# Fitting a helical minibinder to a four-helix bundle copper-binding protein

A helical surface that mixes aliphatic side chains with amides and charges of both signs poses a chemical problem: a binder must cover the nonpolar patches without stranding polar groups away from water or a partner. The target here, a four-helix bundle copper-binding protein from Flavobacteriaceae, presents such a surface.

Target sequence: MKRKNLIQTLYDCAAHCLNCADKCLTEENLSDMINCIRLDRICASTCIAAANALSVDCPKEDVEKLIAYCEEICSKCGEECAQHENEHCFECAKACKNCAEECSKF

Starting minibinder, 91 residues in three helices: SLEELEEQAKKLKAALKAVRKQMDGDFEKGLKKYVDKNKSLSKEEKKKLKKEIDEEENPMMKDLRELRKLLRAALKAVKKRIKEEKKKAKQ

Here is the predicted structure of the unmutated complex.
Amino acid sequence: MKRKNLIQTLYDCAAHCLNCADKCLTEENLSDMINCIRLDRICASTCIAAANALSVDCPKEDVEKLIAYCEEICSKCGEECAQHENEHCFECAKACKNCAEECSKF
Amino acid sequence: SLEELEEQAKKLKAALKAVRKQMDGDFEKGLKKYVDKNKSLSKEEKKKLKKEIDEEENPMMKDLRELRKLLRAALKAVKKRIKEEKKKAKQ
């Protein structure tokens, strides 16, 4: 599998997370969304960092721990977002689950 | 290439800076502004939520510390490769 597919998945996941965090900030139930927003921001940061690290021809061993952590944080974010019925949370949960799966294949 | 490695180091440094800002409470300051703008919360609910934001330990602090650690390791590895490439160029 080429790194290009994983890189694109990571950037796509980050975009969904940032969008979700932004939309959650204006929700009526904002007090219920705080953890979702925190996880969205951490997941986006992790995914962007992972994609950037993969974009340069670095040995797998230099980046594999970051990718493994990215899988972990994407799973946590996906689980948190799935607890909310908002459309942007559902889309973010889907993106995070897909990203975690692709990270696991690295 | 050396140029690609130096660009990667720059991006990792920026990511590390962003994580450090989140650990310093930058997110919490911004979040309180959005609480004030929220149309559905009463004045009392806004005051209570802002107080909780200030008093609660960030539950994601463990995750931020782990990401910081991993970013530091990745940056160290890239810097090592930059040093190695510069040494080869002198030979």
């Amino acid at each position: 599998m080429k790194r290009k597919n994983l890189i694109q998945t990571l950037y796509d996941c980050a975009a969904h997370c940032l969008n979700c965090a932004d939309k959650c900030l204006t929700e009526e139930n904002l007090s219920d969304m705080i953890n979702c927003i925190r996880l969205d921001r951490i997941c986006a940061s992790t995914c962007i960092a992972a994609a950037n690290a993969l974009s340069v021809d670095c040995p797998k061993e230099d980046v594999e721990k970051l990718i493994a952590y990215c899988e972990e944080i994407c799973s946590k974010c996906g689980e948190e977002c799935a607890q909310h019925e908002n459309e942007h949370c559902f889309e973010c949960a889907k993106a995070c689950k897909n990203c975690a799966e692709e990270c696991s294949k690295f | 290439s050396l140029e690609e490695l130096e660009e990667q180091a720059k991006k990792l440094k920026a990511a590390l800076k962003a994580v450090r800002k989140q650990m310093d409470g930058d997110f919490e300051k911004g979040l309180k502004k959005y609480v004030d703008k929220n149309k559905s919360l009463s004045k009392e609910e806004k005051k209570k939520l802002k107080k909780e934001i200030d008093e609660e330990e960030n539950p994601m602090m463990k995750d931020l510390r782990e990401l910081r650690k991993l970013l530091r390791a990745a940056l160290k590895a890239v810097k090592k490769r930059i040093k190695e490439e510069k040494k080869k160029a002198k030979q």

All structures and outcomes are computed, with each verdict resting on the score of a predicted interface rather than on an experiment. Each step mutates the baseline, the best binder so far, and its mutations are carried forward only if it improves on that baseline.

## Helix 1 and the central polar patch

In step 1, A15N raises predicted affinity by a large margin. A15, on helix 1, only grazes target A49, whereas asparagine rests against it and hydrogen-bonds to target N52. Binder Q8 and L12 also gain contacts around target N52 and A53. The longer, polar side chain probably fills an underused space while satisfying an amide. A15N enters the baseline.

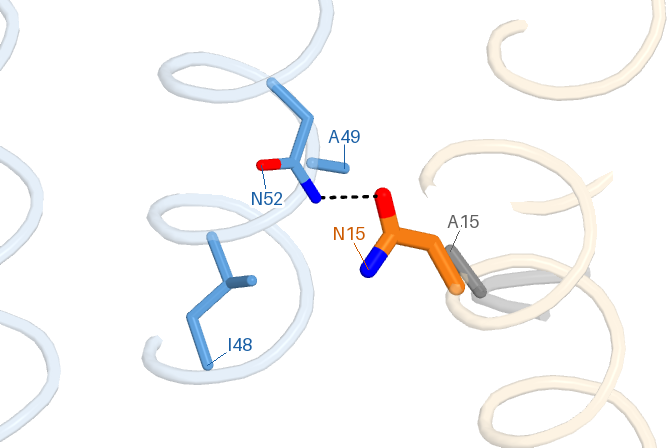
A15N is shown with the old side chain in gray, the new one in orange, and target I48, A49 and N52 in blue. The close-ups each come from a single predicted structure, whose polar contacts are dashed; some don't hold up in repeat predictions, and the text doesn't count them.

In step 2, Y34R/E56Q/P59K is predicted to bind more tightly, and all three mutations are kept. On helix 3, E56 has no consistent partner, but Q56 lies against target I34, N35 and R38 and hydrogen-bonds to the latter two. K59 retains proline's contact with target R38 despite their like charges, and on helix 2, R34 replaces tyrosine against target L25. The glutamine network is a plausible source of the gain, although it is not tested alone.

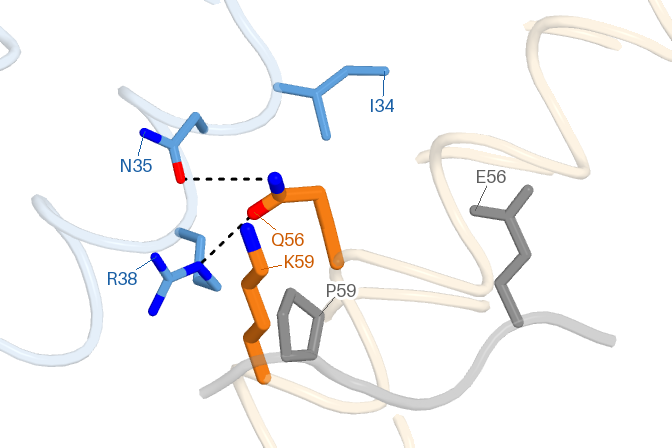
E56Q and P59K appear with target I34, N35 and R38, the old binder overlaid on the new pose.

## Helix 2 and the long face of helix 3

Step 3, Q8M/F27Y/L71W, gives much lower predicted affinity. M8 stays on target V56 but loses glutamine's hydrogen bond to the A53 backbone. On helix 2, Y27 keeps target I37 and exchanges R38 for R41. On helix 3, W71 spreads from target A49 to A53 and L66, possibly bringing more bulk than the site accepts.

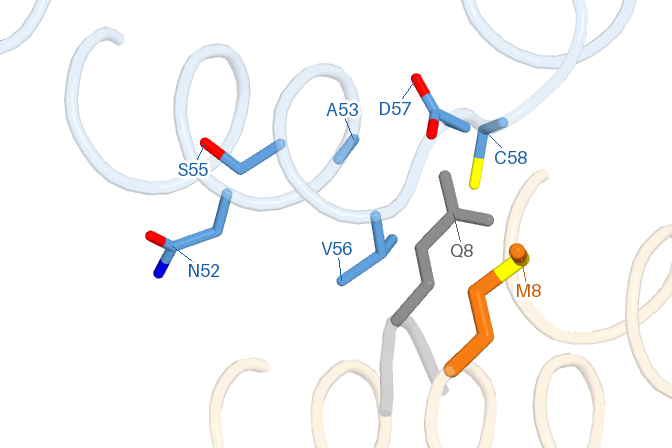
Q8M is shown beside target N52, A53 and S55 through C58.

With E52R/D63W/E66R in step 4, predicted binding is weaker. W63 adds packing against target L39 and I73 but forfeits aspartate's salt bridge to R38. R52 hydrogen-bonds to the backbone of target S31, and R66 gains a salt bridge to target E72. These contacts apparently fail to offset the bulky indole or the loss of three negative charges.

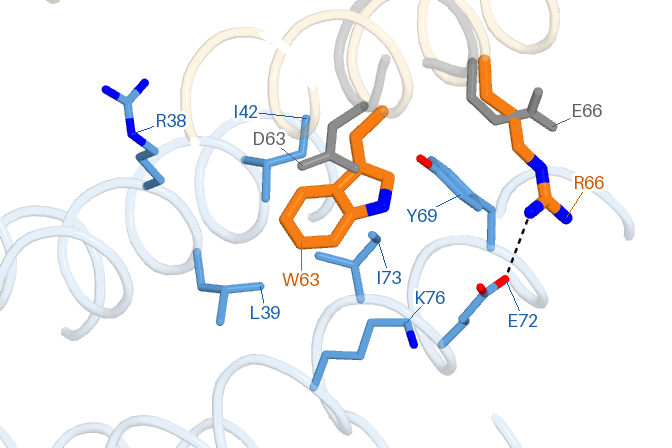
D63W and E66R are shown with target R38, L39, I42, Y69, E72, I73 and K76.

Predicted affinity decreases sharply with V35I/L67I/L70T in step 5. I35 loses valine's marginal contact with target L30, while I67 still meets target S45 and T46. L70 covers target K65, L66 and Y69, but T70 reaches only D62 and L66, and the binder shifts on the target. Threonine may be too small and polar for this patch.

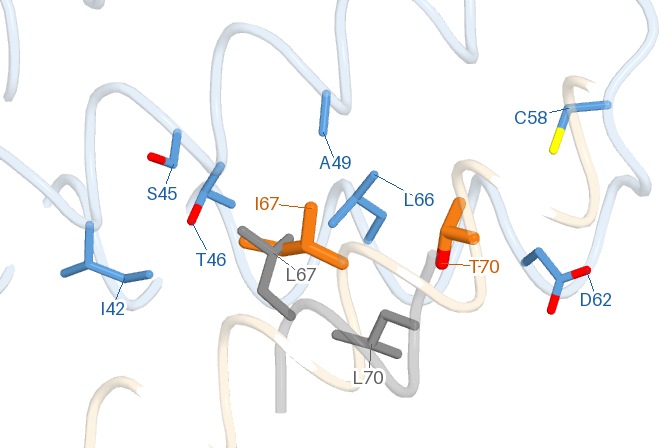
L67I and L70T appear among target residues including S45, T46, D62 and L66.

Step 6, A77S, leaves predicted affinity essentially unchanged. Serine keeps alanine's contact with target D62 and adds a hydrogen bond, while binder R81 loses its salt bridge to the same residue. One polar interaction seems to replace another, and A77 stays.

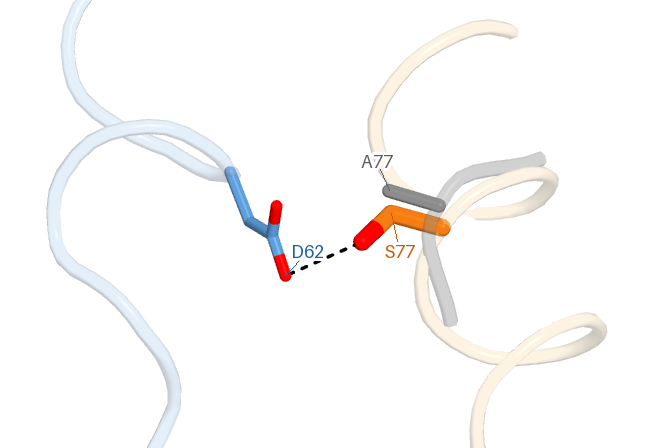
A77S is shown next to target D62.

In step 7, K11G/F27G/A74L is predicted to bind more weakly. G11 gives up lysine's contact with target N52, and G27 merely brushes target R41 where phenylalanine covers I37 and R38. L74 improves on alanine's faint contact, meeting target D62 and V63. Lost packing and the poor helix propensity of glycine could both outweigh that addition.

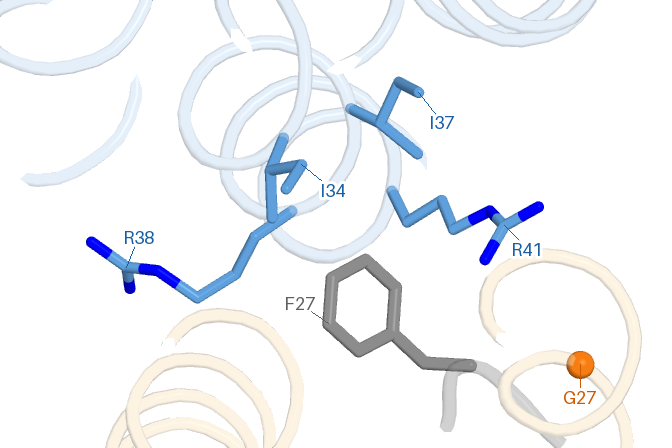
F27G is shown with target I34, I37, R38 and R41.

E4P/L31Y/K59L, in step 8, is inferior by the score. P4 largely withdraws from target V56. Position 31 moves from target L30 to L25 and I37, with tyrosine hydrogen-bonding to R41. L59 keeps the contact with target R38 without the like charge. Since much of this looks favorable, the contacts do not readily explain the decline.

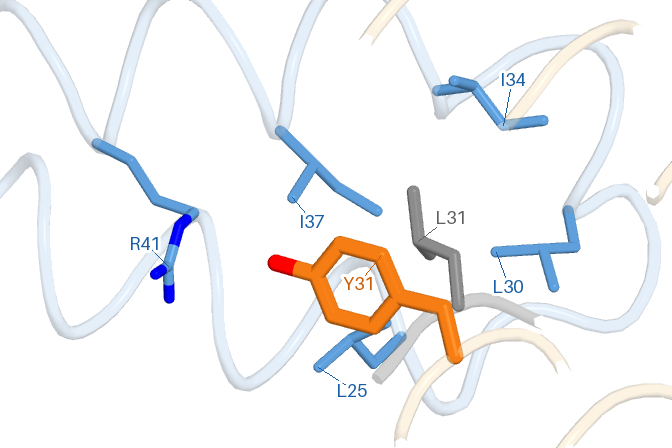
L31Y appears with target L25, L30, I34, I37 and R41.

For L12K/F27W/D63G in step 9, predicted binding is far weaker. Leucine 12 sits against target N52 and A53, whereas lysine only skims the surface. W27 trades target R38 for R41. G63 preserves the backbone hydrogen bond to target Y69 but loses the R38 salt bridge and I42 packing. With all three helices disturbed, the cost may be shared.

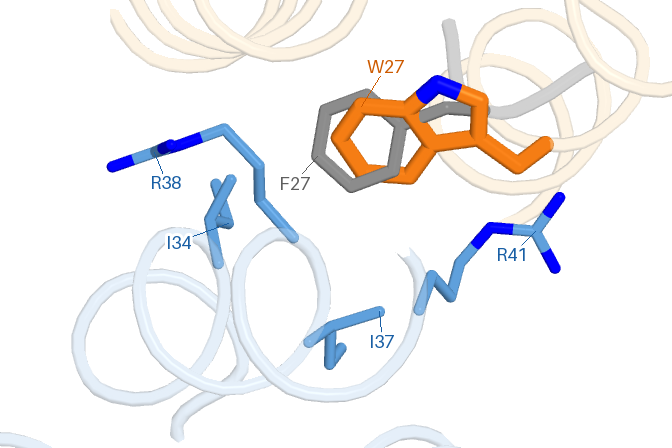
F27W is drawn beside target I34, I37, R38 and R41.

## The charged patches around target R38 and D62

Step 10, Q56L/L70F/R81E, greatly decreases predicted affinity. L56 touches the same target residues as glutamine but cannot hydrogen-bond to N35 or R38, and F70 keeps leucine's neighbors. Near the end of helix 3, R81 lies on target P59 and forms salt bridges with E61 and D62, whereas E81 makes no lasting contact. Unsatisfied polar groups and repulsion between carboxylates are both reasonable explanations.

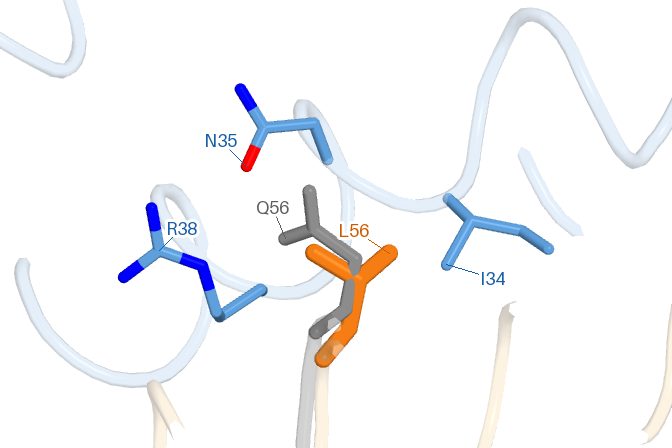
Q56L is shown with target I34, N35 and R38.

In step 11, Q8A/K59E/D63Q is level with the baseline by the score. A8 still touches target V56, without the bond to the A53 backbone. E59 remains against target R38, and Q63 replaces the salt bridge to that arginine with a hydrogen bond while packing against target I42 and I73. Neither the Q8 bond nor the D63 charge appears indispensable, although the mutations may compensate for one another.

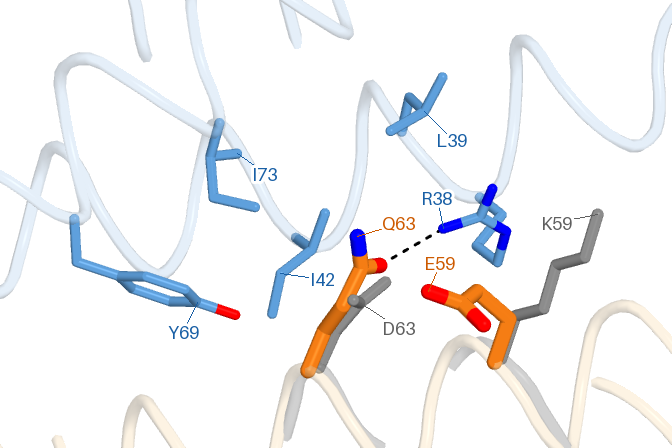
D63Q and K59E appear with target R38, L39, I42, Y69 and I73.

Predicted affinity is much lower for Q22N/L31Y/R81H in step 12. On helix 1, N22 maintains the hydrogen bond to target S45, and Y31 again leaves target L30 for L25. H81 stays on target P59, but a hydrogen bond to D62 replaces the salt bridges to E61 and D62. A short, mostly neutral histidine may suit this acidic pair poorly, though the other mutations could contribute.

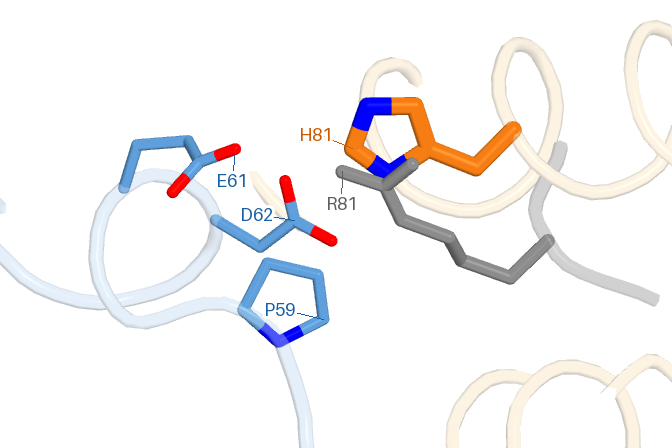
R81H is shown with target P59, E61 and D62.

## Nonpolar contacts and the rim of the interface

Step 13, L70I, makes no appreciable difference to predicted binding. Isoleucine holds target L66 and Y69 but loses K65, while binder L67 and L71 pick up contacts on the same patch. The site seems to tolerate a differently branched hydrophobic side chain.

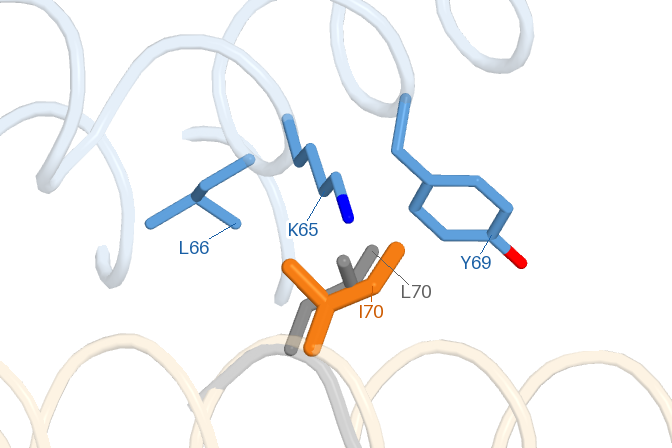
L70I is drawn with target K65, L66 and Y69.

In step 14, E4Y/Q8L/F27L lowers predicted affinity. Y4 extends from target V56 to C58 and P59, and L8 packs more broadly at the expense of the bond to the target A53 backbone. L27 keeps target R38 but leaves I37 for R41. Wider coverage of the target loop does not pay in this combination, perhaps because the phenyl ring is lost at 27.

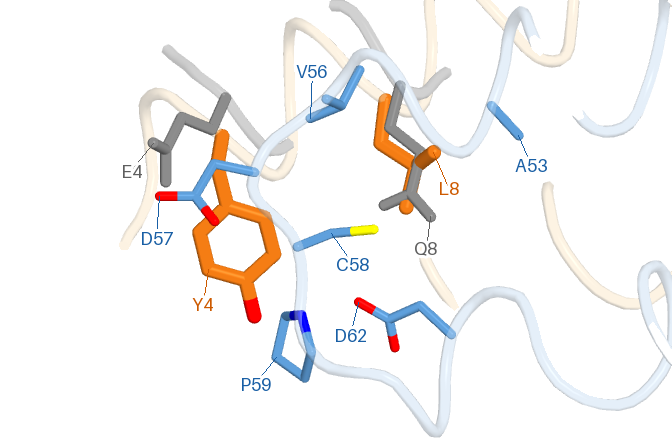
Q8L and E4Y appear with target A53, V56 through P59, and D62, the old binder overlaid on the new pose.

With L49F in step 15, predicted affinity is about the same. Early in helix 3, leucine touches target S31, and phenylalanine also reaches L30 and I34. Binder E52 meanwhile loses its hydrogen bond to target S31. Extra packing at this edge seems to offer little net benefit.

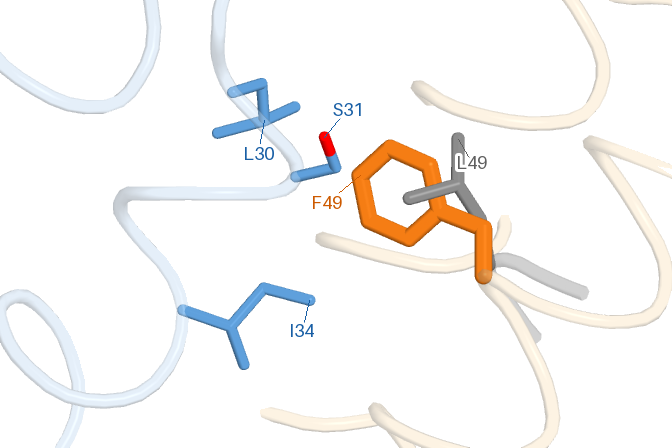
L49F is shown beside target L30, S31 and I34.

Step 16, E4K/M60H/R81K, is predicted to bind about as tightly as the baseline. K4 loosens the contact with target V56, and H60 adds target I42 to methionine's contact with R38. K81 retains target P59 and the D62 salt bridge, though not the one to E61, suggesting that another long cation can serve here.

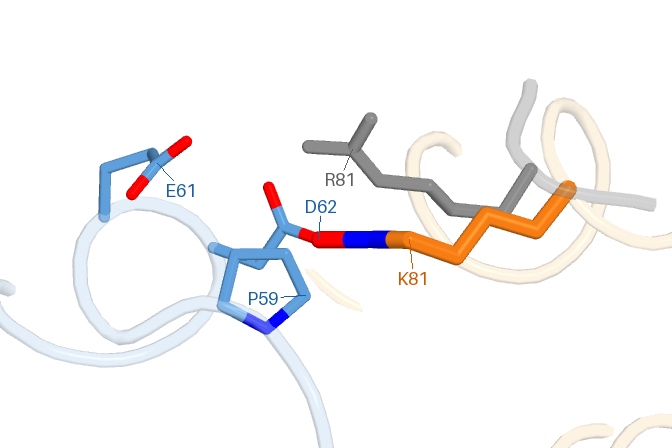
R81K appears with target P59, E61 and D62.

In step 17, L70F alone leaves predicted binding comparable. Like leucine, the ring rests against target K65, L66 and Y69, consistent with a patch that accepts several nonpolar shapes. The large loss in step 10 therefore more likely comes from Q56L, R81E or both.

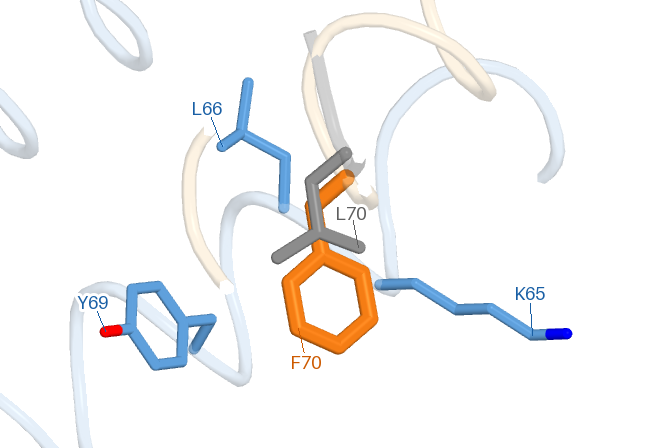
L70F is shown with target K65, L66 and Y69.

Predicted affinity holds steady with Q22M in step 18. Methionine gives up the hydrogen bond to target S45 and lies along R41 instead. Either that bond contributes little or the new packing makes up for it, and Q22 stays.

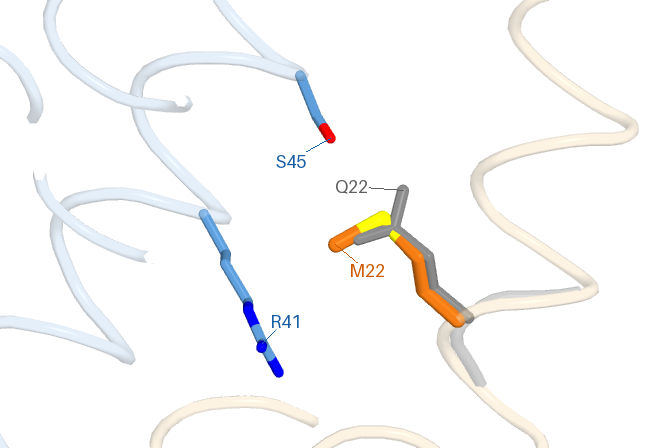
Q22M is drawn with target R41 and S45.

## The interface as a whole

The best design is the baseline established in step 2, A15N/Y34R/E56Q/P59K, with much higher predicted affinity than the starting binder.

Final sequence: SLEELEEQAKKLKANLKAVRKQMDGDFEKGLKKRVDKNKSLSKEEKKKLKKEIDEQENKMMKDLRELRKLLRAALKAVKKRIKEEKKKAKQ

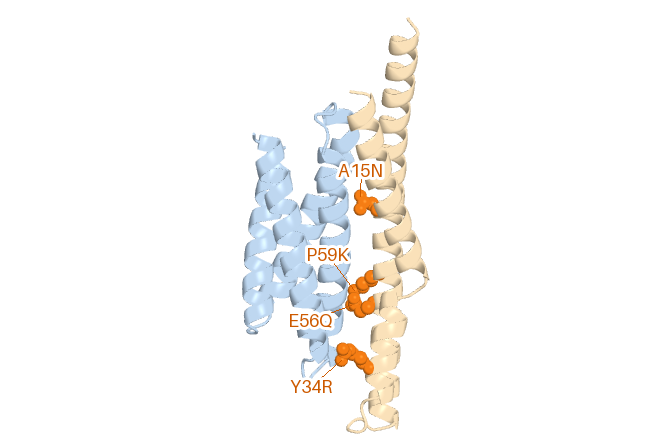
The final complex is shown with the target in pale blue, the binder in pale orange, and side chains that differ from the start as orange spheres.

The predictions favor a binder that combines nonpolar packing with well-placed amides. The clearest case is asparagine at 15, facing target A49 and N52, the only gain traced to a single mutation. Combined mutations also support glutamine at 56 against target N35 and R38, aspartate or glutamine at 63 near target R38, and arginine or lysine at 81 beside target E61 and D62.

For packing, the predictions favor a sizeable hydrophobic residue at 70 against target L66 and Y69, where leucine, isoleucine and phenylalanine perform alike. Phenylalanine at 27, against target I37, and leucines at 12 and 31 appear worth retaining: every replacement accompanies weaker predicted binding, although none is tested alone. With the same caveat, the predictions argue against glycine at contact positions, tryptophan at 63 or 71, threonine at 70, and glutamate or histidine at 81. Positions 22, 49 and 77 tolerate the substitutions tried, but their new contacts bring no predicted gain.